Biochemist: The target is an N-acetyltransferase from Planctomycetota.

Target sequence: MNSSATYRVRPVRDNDVPGIVNLIRRVYAEYGQTLDQAEEPHVFDPGAYFRGHGGEFWVADADDTIVATCGVKPVGDDAELKTLYVDAAHRRQGLARRLVDLSLAHAAARDARRLILWSDTRFLDAHRLYQRLGFTLDGLRELKDSNLTWEFGFFKLL

Starting binder: QNVDEEEFEGFDDEELKKLYKEIQKLLEKLNHVKDPEEKKKIQEELIDTYIEFMEVAADDEEEEQ

A model of the two together, with the target as the first chain:
Amino acid sequence: MNSSATYRVRPVRDNDVPGIVNLIRRVYAEYGQTLDQAEEPHVFDPGAYFRGHGGEFWVADADDTIVATCGVKPVGDDAELKTLYVDAAHRRQGLARRLVDLSLAHAAARDARRLILWSDTRFLDAHRLYQRLGFTLDGLRELKDSNLTWEFGFFKLL
Amino acid sequence: QNVDEEEFEGFDDEELKKLYKEIQKLLEKLNHVKDPEEKKKIQEELIDTYIEFMEVAADDEEEEQ
Repeated sequence: MNSSATYRVRPVRDNDVPGIVNLIRRVYAEYGQTLDQAEEPHVFDPGAYFRGHGGEFWVADADDTIVATCGVKPVGDDAELKTLYVDAAHRRQGLARRLVDLSLAHAAARDARRLILWSDTRFLDAHRLYQRLGFTLDGLRELKDSNLTWEFGFFKLL
Repeated sequence: QNVDEEEFEGFDDEELKKLYKEIQKLLEKLNHVKDPEEKKKIQEELIDTYIEFMEVAADDEEEEQ
């Protein structure tokens, strides 16, 4: 269950994209969901979407396999955390916490008022993590996407 | 865009199991309701139930080392 793998958490490189897409497809399959490029283009070019707009996108690499992702980018006076995924085989290793902490630090260094995020209402374990990290629930929205997604909104003042 | 570090595991606590099932019922209702006022009412109930779930789950949390 718990892996003793060494993780390299680093900014994304262009050649990581196939591994990122594969990770997200594996995670979505756990919920019977599909990854659609038209609905989530940021997954297929995270460098441009995040870093190209003042943000950053990180990956966690274990033995040349991408096993976790997370991005952050400015949105007005706030920053938005987006695309946080952890491979099932590598959960409970602190990766999501490390990635959220990187996003908080990145946003704080750029004087964002708060870090916001939207999380699928079905991902209750992620919501517990955000609550433990000091995020506050403040929204609910319907995406009206092919997966019929509803999301809770969370924020943390910086 | 939103995946947890931990997969949601079933809880042994009967109250948490009950609240989890109620959250799933409310989400299903939201996907089928047509009346805007009823939809808003269900959304409010979902948020209230979710807050209760998280409060109870926090009392039972032993995941962090």

Every structure and binding outcome here is a computed prediction rather than a measurement.

Which direction does the predicted affinity move with N2S, E5N and E6R together?

Structural biologist: Nowhere; it stays about level. The starting binder has no reliable placement on the target, and the new Ser2, Asn5 and Arg6, all in its N-terminal loop, find no lasting contact. We keep the starting design.

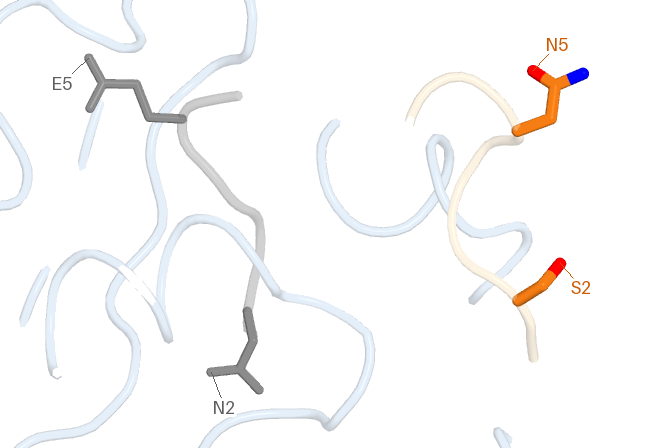
N2S and E5N, with the old binder overlaid on the new pose; close-ups show old side chains in gray, new ones in orange and target residues in blue, though none is near enough here. Throughout, dashed lines are the polar contacts of just the one model drawn; the discussion ignores those that don't recur across predictions.

Biochemist: Would the D60Q variant be a stronger or a weaker candidate for binding?

Structural biologist: Neither; it seems equivalent in the prediction. The swap removes a negative charge from the binder's second helix, but Gln60 has no steady partner on the target. Asp60 stays.

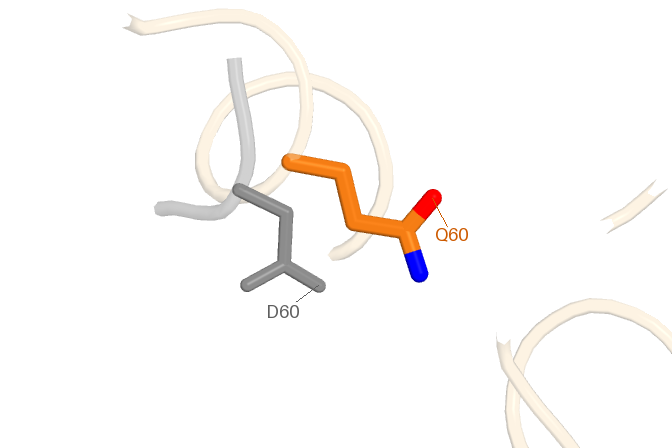
D60Q, with no target residue close enough to draw.

Biochemist: How would V3P change the interaction with the target?

Structural biologist: It likely wouldn't, according to the model. Proline restricts the backbone of the binder's loop, yet Pro3 makes no consistent contact. The starting sequence remains the best design so far.

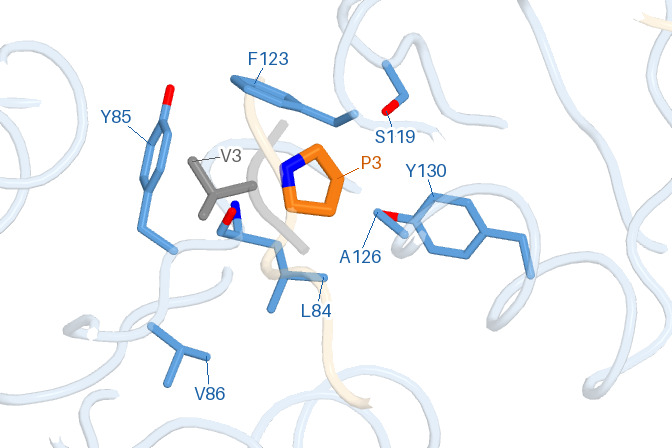
V3P, with target residues including Leu84, Tyr85, Val86 and Phe123.

Biochemist: Which way does the computed affinity go with Y20E?

Structural biologist: Upward. The binder now has a credible pose, with Glu20 in its first helix resting against the target's Leu124. Glutamate's methylene groups can lie on a leucine while its charge stays in water. The tyrosine may have been too bulky there, though I have no dependable earlier pose to compare. Y20E is carried forward.

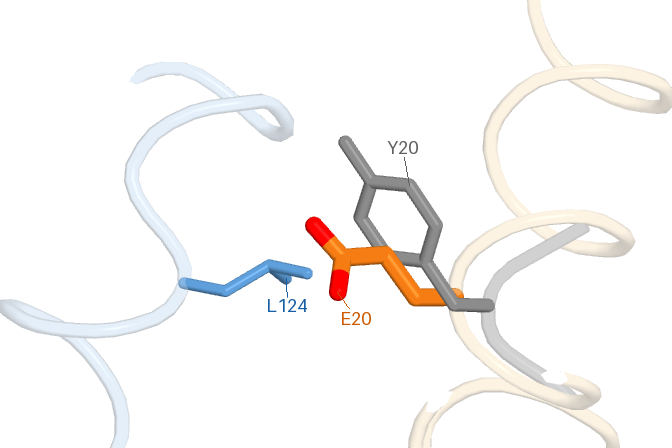
Y20E beside the target's Leu124.

Biochemist: Does Y50H make a stronger or a weaker candidate?

Structural biologist: Much stronger, the prediction suggests. Tyr50, in the binder's second helix, packs against the target's Leu124, His127, Leu137 and Phe152 and hydrogen-bonds to His127. His50 keeps all of that except the Leu124 contact. The pose shifts, and the binder's Glu5 reaches the target's Ala96. My inference is that the smaller ring lets the helix seat better while still serving a partly polar, partly greasy site. This becomes the best design so far.

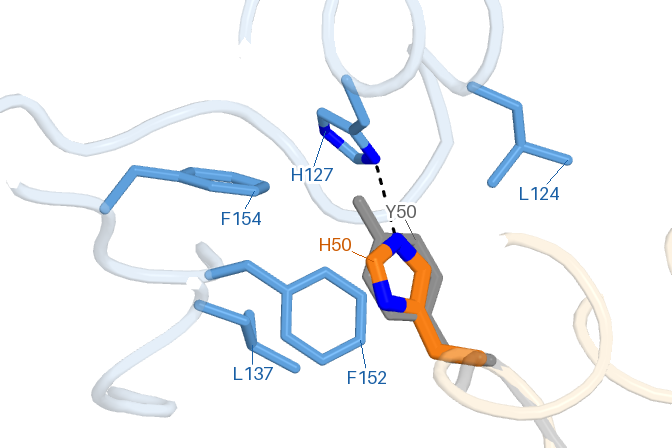
Y50H among the target's Leu124, His127, Leu137, Phe152 and Phe154.

Biochemist: What would Q1L, L16E and M54T together do to the interaction?

Structural biologist: They would weaken it sharply, in the prediction, and the binder loses its defined pose. Beforehand, its terminal Gln1 lies on the target's Lys82, and Leu16 in the first helix just grazes Arg128. Met54, in the second helix, packs against the target's His127, Arg128 and Gln131, with a backbone hydrogen bond to Gln131. A short, branched threonine could hardly cover that span, but this variant can't assign the blame. None of the swaps is kept.

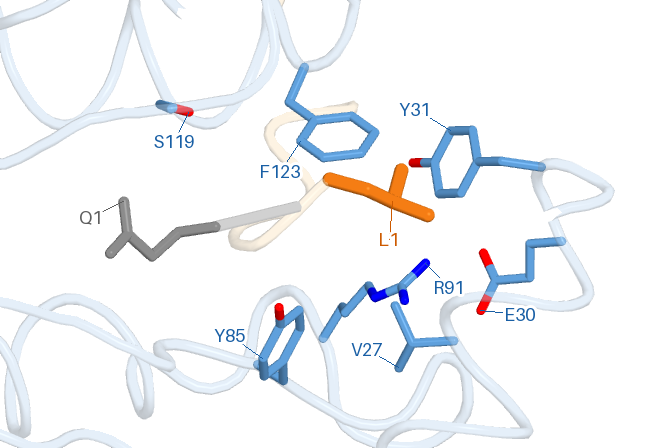
Q1L, with the variant overlaid on the earlier pose, near target residues including Val27, Glu30, Tyr31 and Tyr85.

Biochemist: Where does the predicted affinity go with Q1M, L30M and H50V?

Structural biologist: Steeply downward, again with no trustworthy pose. Besides Gln1 on the target's Lys82, these swaps replace Leu30, which rests on the target's Trp150 from the first helix, and His50. Valine has neither a ring nor a side chain able to hydrogen-bond to the target's His127, so H50V is a plausible culprit, though it isn't isolated. We drop this variant.

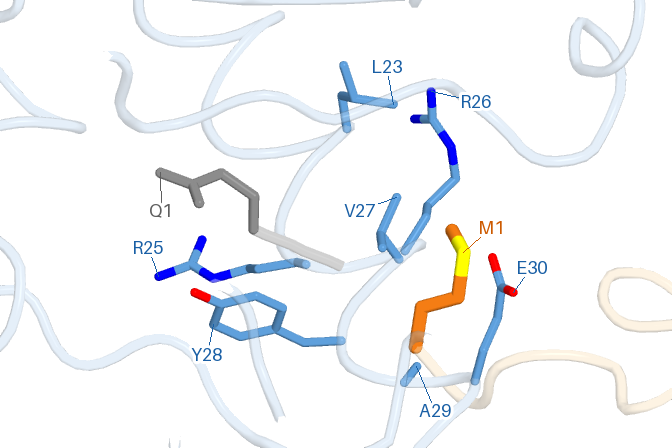
Q1M, with the variant overlaid on the earlier pose, near target residues including Arg26, Val27, Tyr28 and Glu30.

Biochemist: Would F53W be a stronger or a weaker candidate?

Structural biologist: Far weaker, as modelled. Phe53, in the binder's second helix, packs on the target's Leu124 and Arg128, and tryptophan does too. The changes lie nearby: the binder's Ile23 loses Leu124, its Glu61 loses a salt bridge to Arg128, and its Met54 trades Arg128 for Leu137 and Phe154. The larger ring seems to push its neighbours out of place. Phe53 stays.

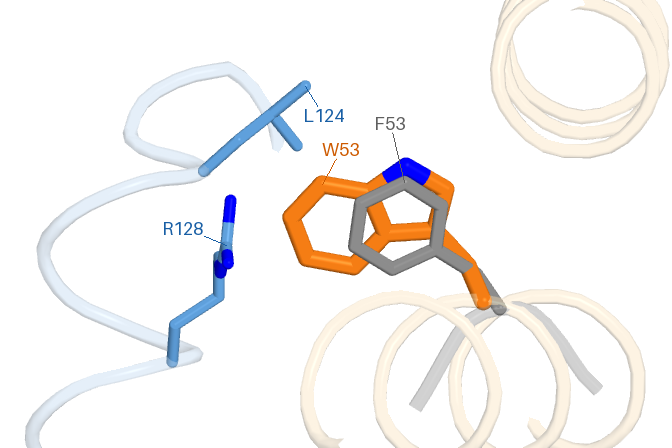
F53W with the target's Leu124 and Arg128.

Biochemist: How would F8M affect the interaction?

Structural biologist: Hardly at all, the model suggests. Phe8, in the binder's loop, lies against the target's Arg128, Leu129 and Arg132. Met8 only brushes Arg92, while the binder's Asp4 picks up the target's Arg91. Giving up that aromatic packing costs so little that the loop is probably not an anchor. The swap isn't adopted.

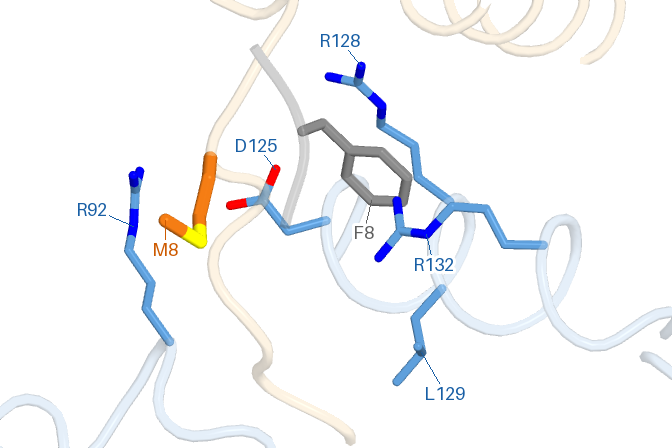
F8M with the target's Arg92, Asp125, Arg128, Leu129 and Arg132.

Biochemist: In which direction does M54Y move the computed affinity?

Structural biologist: Downward, by a lot, and no reliable pose remains. The binder's flexible Met54 fits along the target's His127, Arg128 and Gln131, where a broad, rigid tyrosine ring presumably can't. This swap comes alone, so it shows that position 54 is sensitive. It also makes M54T a more believable suspect in the earlier combination. We keep methionine.

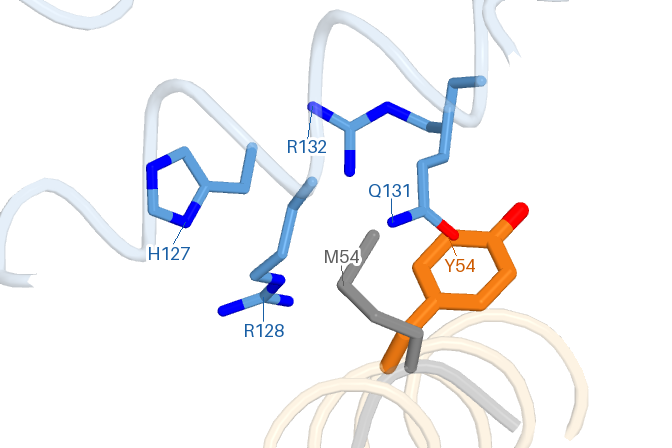
M54Y with the target's His127, Arg128, Gln131 and Arg132.

Biochemist: Is Q1L on its own a stronger or a weaker candidate?

Structural biologist: Neither; it is predicted to be equivalent. The binder's Leu1 keeps the contact with the target's Lys82 and adds Leu84, but extra packing at a presumably mobile chain end brings no benefit. That points to L16E, M54T or both for the earlier loss. Gln1 stays.

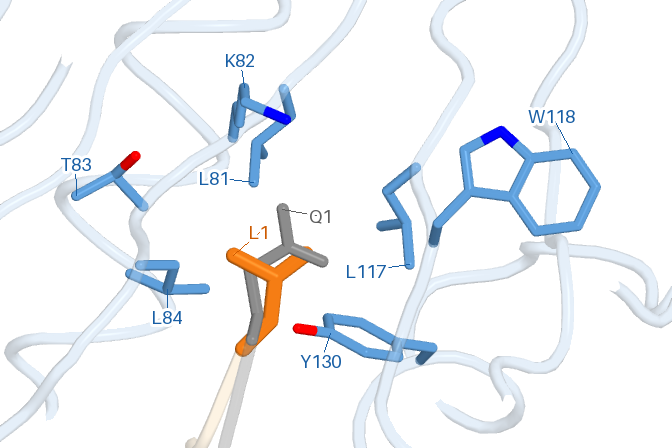
Q1L with target residues including Lys82, Thr83, Leu84 and Trp118.

Biochemist: How would Q24E, L27K and E61D change the interaction?

Structural biologist: They are predicted to strengthen it. In the binder's first helix, Gln24 has no steady partner, whereas Glu24 packs against the target's Arg122, a suitable neighbour for an acid. Leu27 touches the target's Thr121 and Trp150; Lys27 keeps Trp150 but brings its positive charge near Arg122, a possible cost.

In the second helix, Asp61 preserves Glu61's salt bridges to the target's Arg128 and Arg132, though not its packing on Arg132. The binder's His50 also gains Phe154, and its Ile51 gains Leu137. No single swap can take the credit, and all three go into the best design so far.

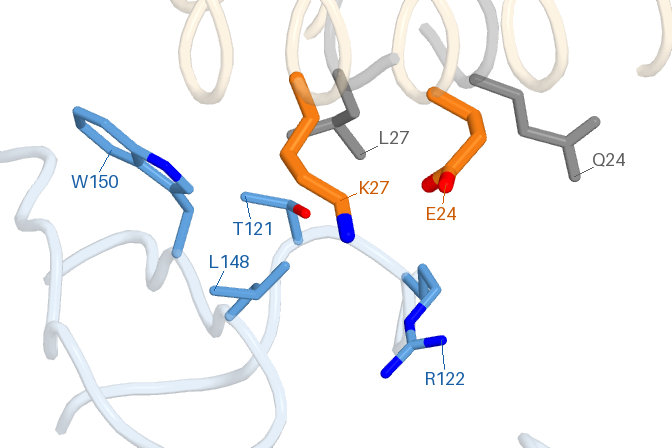
L27K and Q24E with the target's Thr121, Arg122, Leu148 and Trp150.

Biochemist: Which way does F11W take the predicted affinity?

Structural biologist: Nowhere, really. Phe11, in the binder's loop, only skims the target's Asp125 and Arg128. With Trp11 the pose shifts and the larger ring finds no lasting contact, so there seems little to gain or lose here. Phe11 remains.

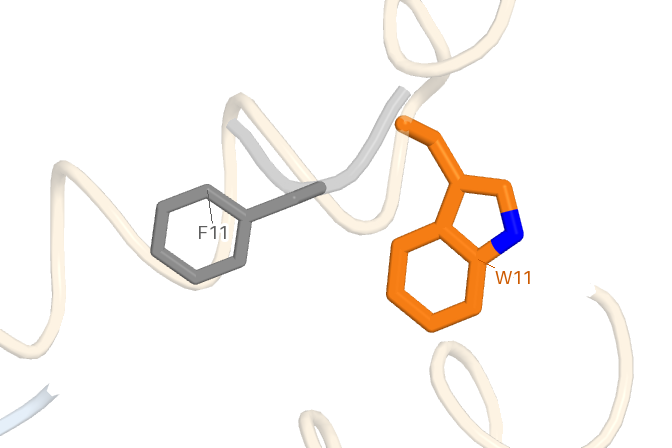
F11W, with the old binder overlaid on the new pose and no target residue near enough to draw.

Biochemist: Would F53V give a stronger or a weaker candidate?

Structural biologist: A much weaker one, by prediction. Where the binder's Phe53 packs on the target's Leu124 and Arg128, valine barely reaches Leu124 and misses Arg128. Taken with the tryptophan result, this suggests a space that phenylalanine fills without crowding. The swap is discarded.

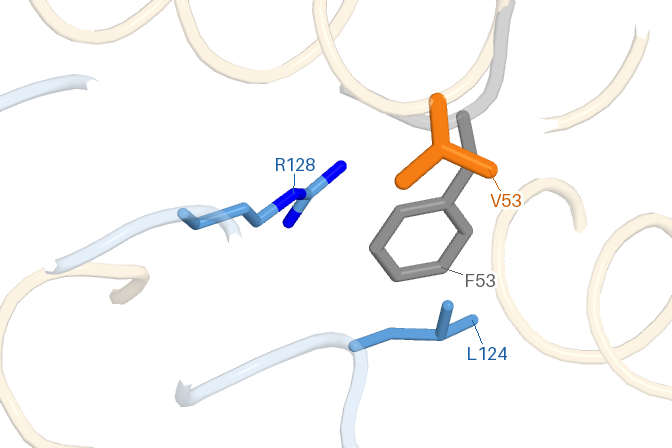
F53V with the target's Leu124 and Arg128.

Biochemist: What would E7I do to the interaction?

Structural biologist: Likely nothing, in the model. Neither glutamate nor isoleucine at this loop position of the binder holds on to the target, and a greasy side chain offers little without a surface to cover. Glu7 stays.

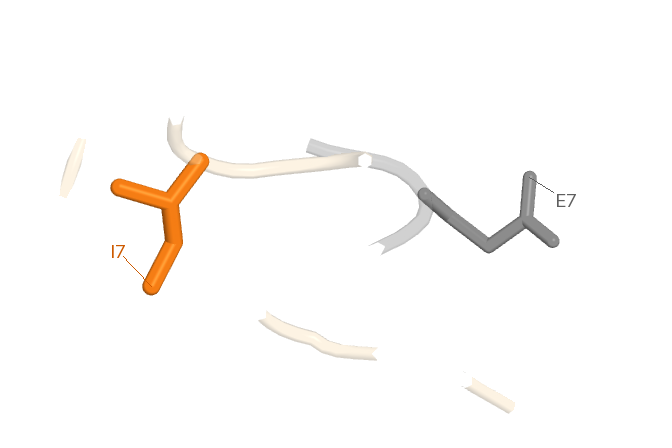
E7I, with the old binder overlaid on the new pose and no target residue within drawing range.

Biochemist: Which direction does the expected affinity move with Q43E?

Structural biologist: It stays put. Gln43, in the binder's second helix, packs on the target's Leu140 and Trp150, and Glu43 does the same. The two are nearly identical in shape, which apparently matters more here than charge. We keep Gln43.

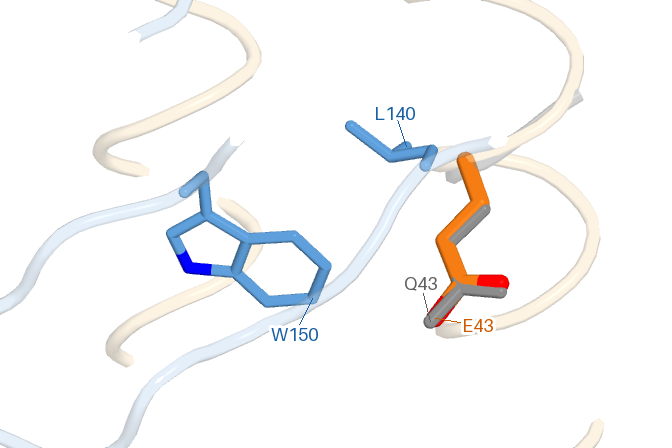
Q43E with the target's Leu140 and Trp150.

Biochemist: Is F53W a stronger or a weaker candidate now that Glu24, Lys27 and Asp61 are in place?

Structural biologist: Still far weaker in the prediction. Trp53 again touches the target's Leu124 and Arg128, but the pose shifts. The binder's Glu24 loses Arg122, its Lys27 loses Trp150 and its His50 loses Phe154. A new hydrogen bond from Lys27 to the target's Thr121, and packing of the binder's Ile47 on Leu137 and Gly139, evidently don't compensate. In both backgrounds the extra bulk seems to disturb the wider interface, so Phe53 stays.

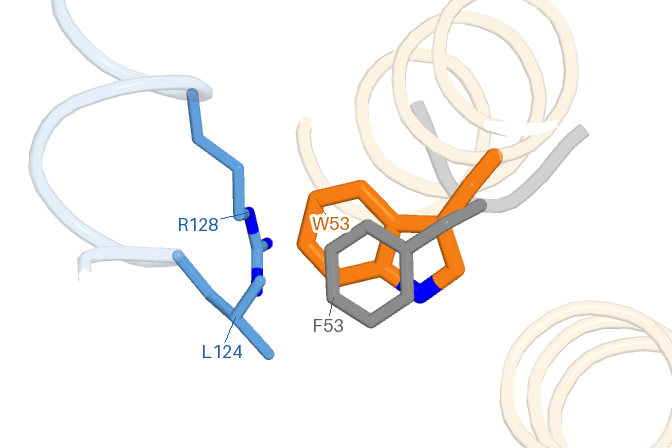
F53W in the updated binder, with the target's Leu124 and Arg128.

Biochemist: Which design is best overall?

Structural biologist: The one carrying Y20E, Q24E, L27K, Y50H and E61D. It is predicted to bind far better than the start, with a confidently modelled interface.

Final binder: QNVDEEEFEGFDDEELKKLEKEIEKLKEKLNHVKDPEEKKKIQEELIDTHIEFMEVAADDDEEEQ

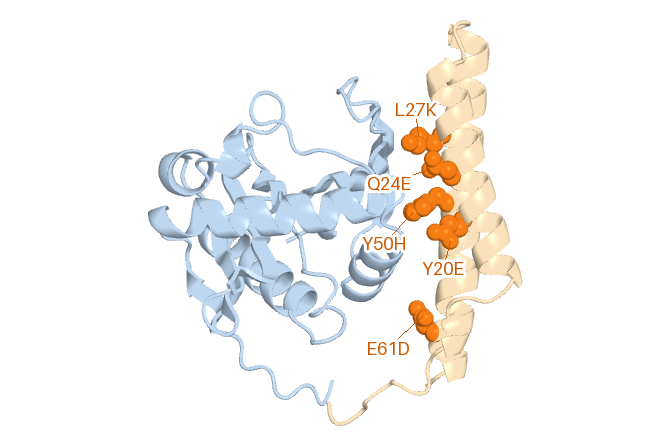
The whole final complex, with the target in pale blue, the binder in pale orange and the side chains that differ from the start as orange spheres.

Biochemist: So what does this target want from a binder?

Structural biologist: The predictions favor two helices carrying the interface, centred on three binder positions. Position 50 suits a compact, hydrogen-bonding ring, histidine over tyrosine, against the target's His127, Leu137, Phe152 and Phe154. Position 53 suits phenylalanine on Leu124 and Arg128, and position 54 a flexible methionine along His127, Arg128 and Gln131.

Around that core, the models favor glutamate at binder position 20, by the target's Leu124. They also place acids at 24 and 61, facing the target's Arg122 and its Arg128 and Arg132 respectively, though those swaps are only tested together with L27K. The binder's Ile23, Leu46, Ile47 and Ile51 cover target leucines, its Lys27, Leu30, Asn31 and Gln43 surround Trp150, and its Lys39 pairs with Glu142. Most of these supporting positions are never varied alone.

The predictions argue against a larger or much smaller side chain at 53 and a bulky ring at 54, and less certainly against short, branched residues at 50 and 54. They show no gain from the swaps tried in the binder's N-terminal loop.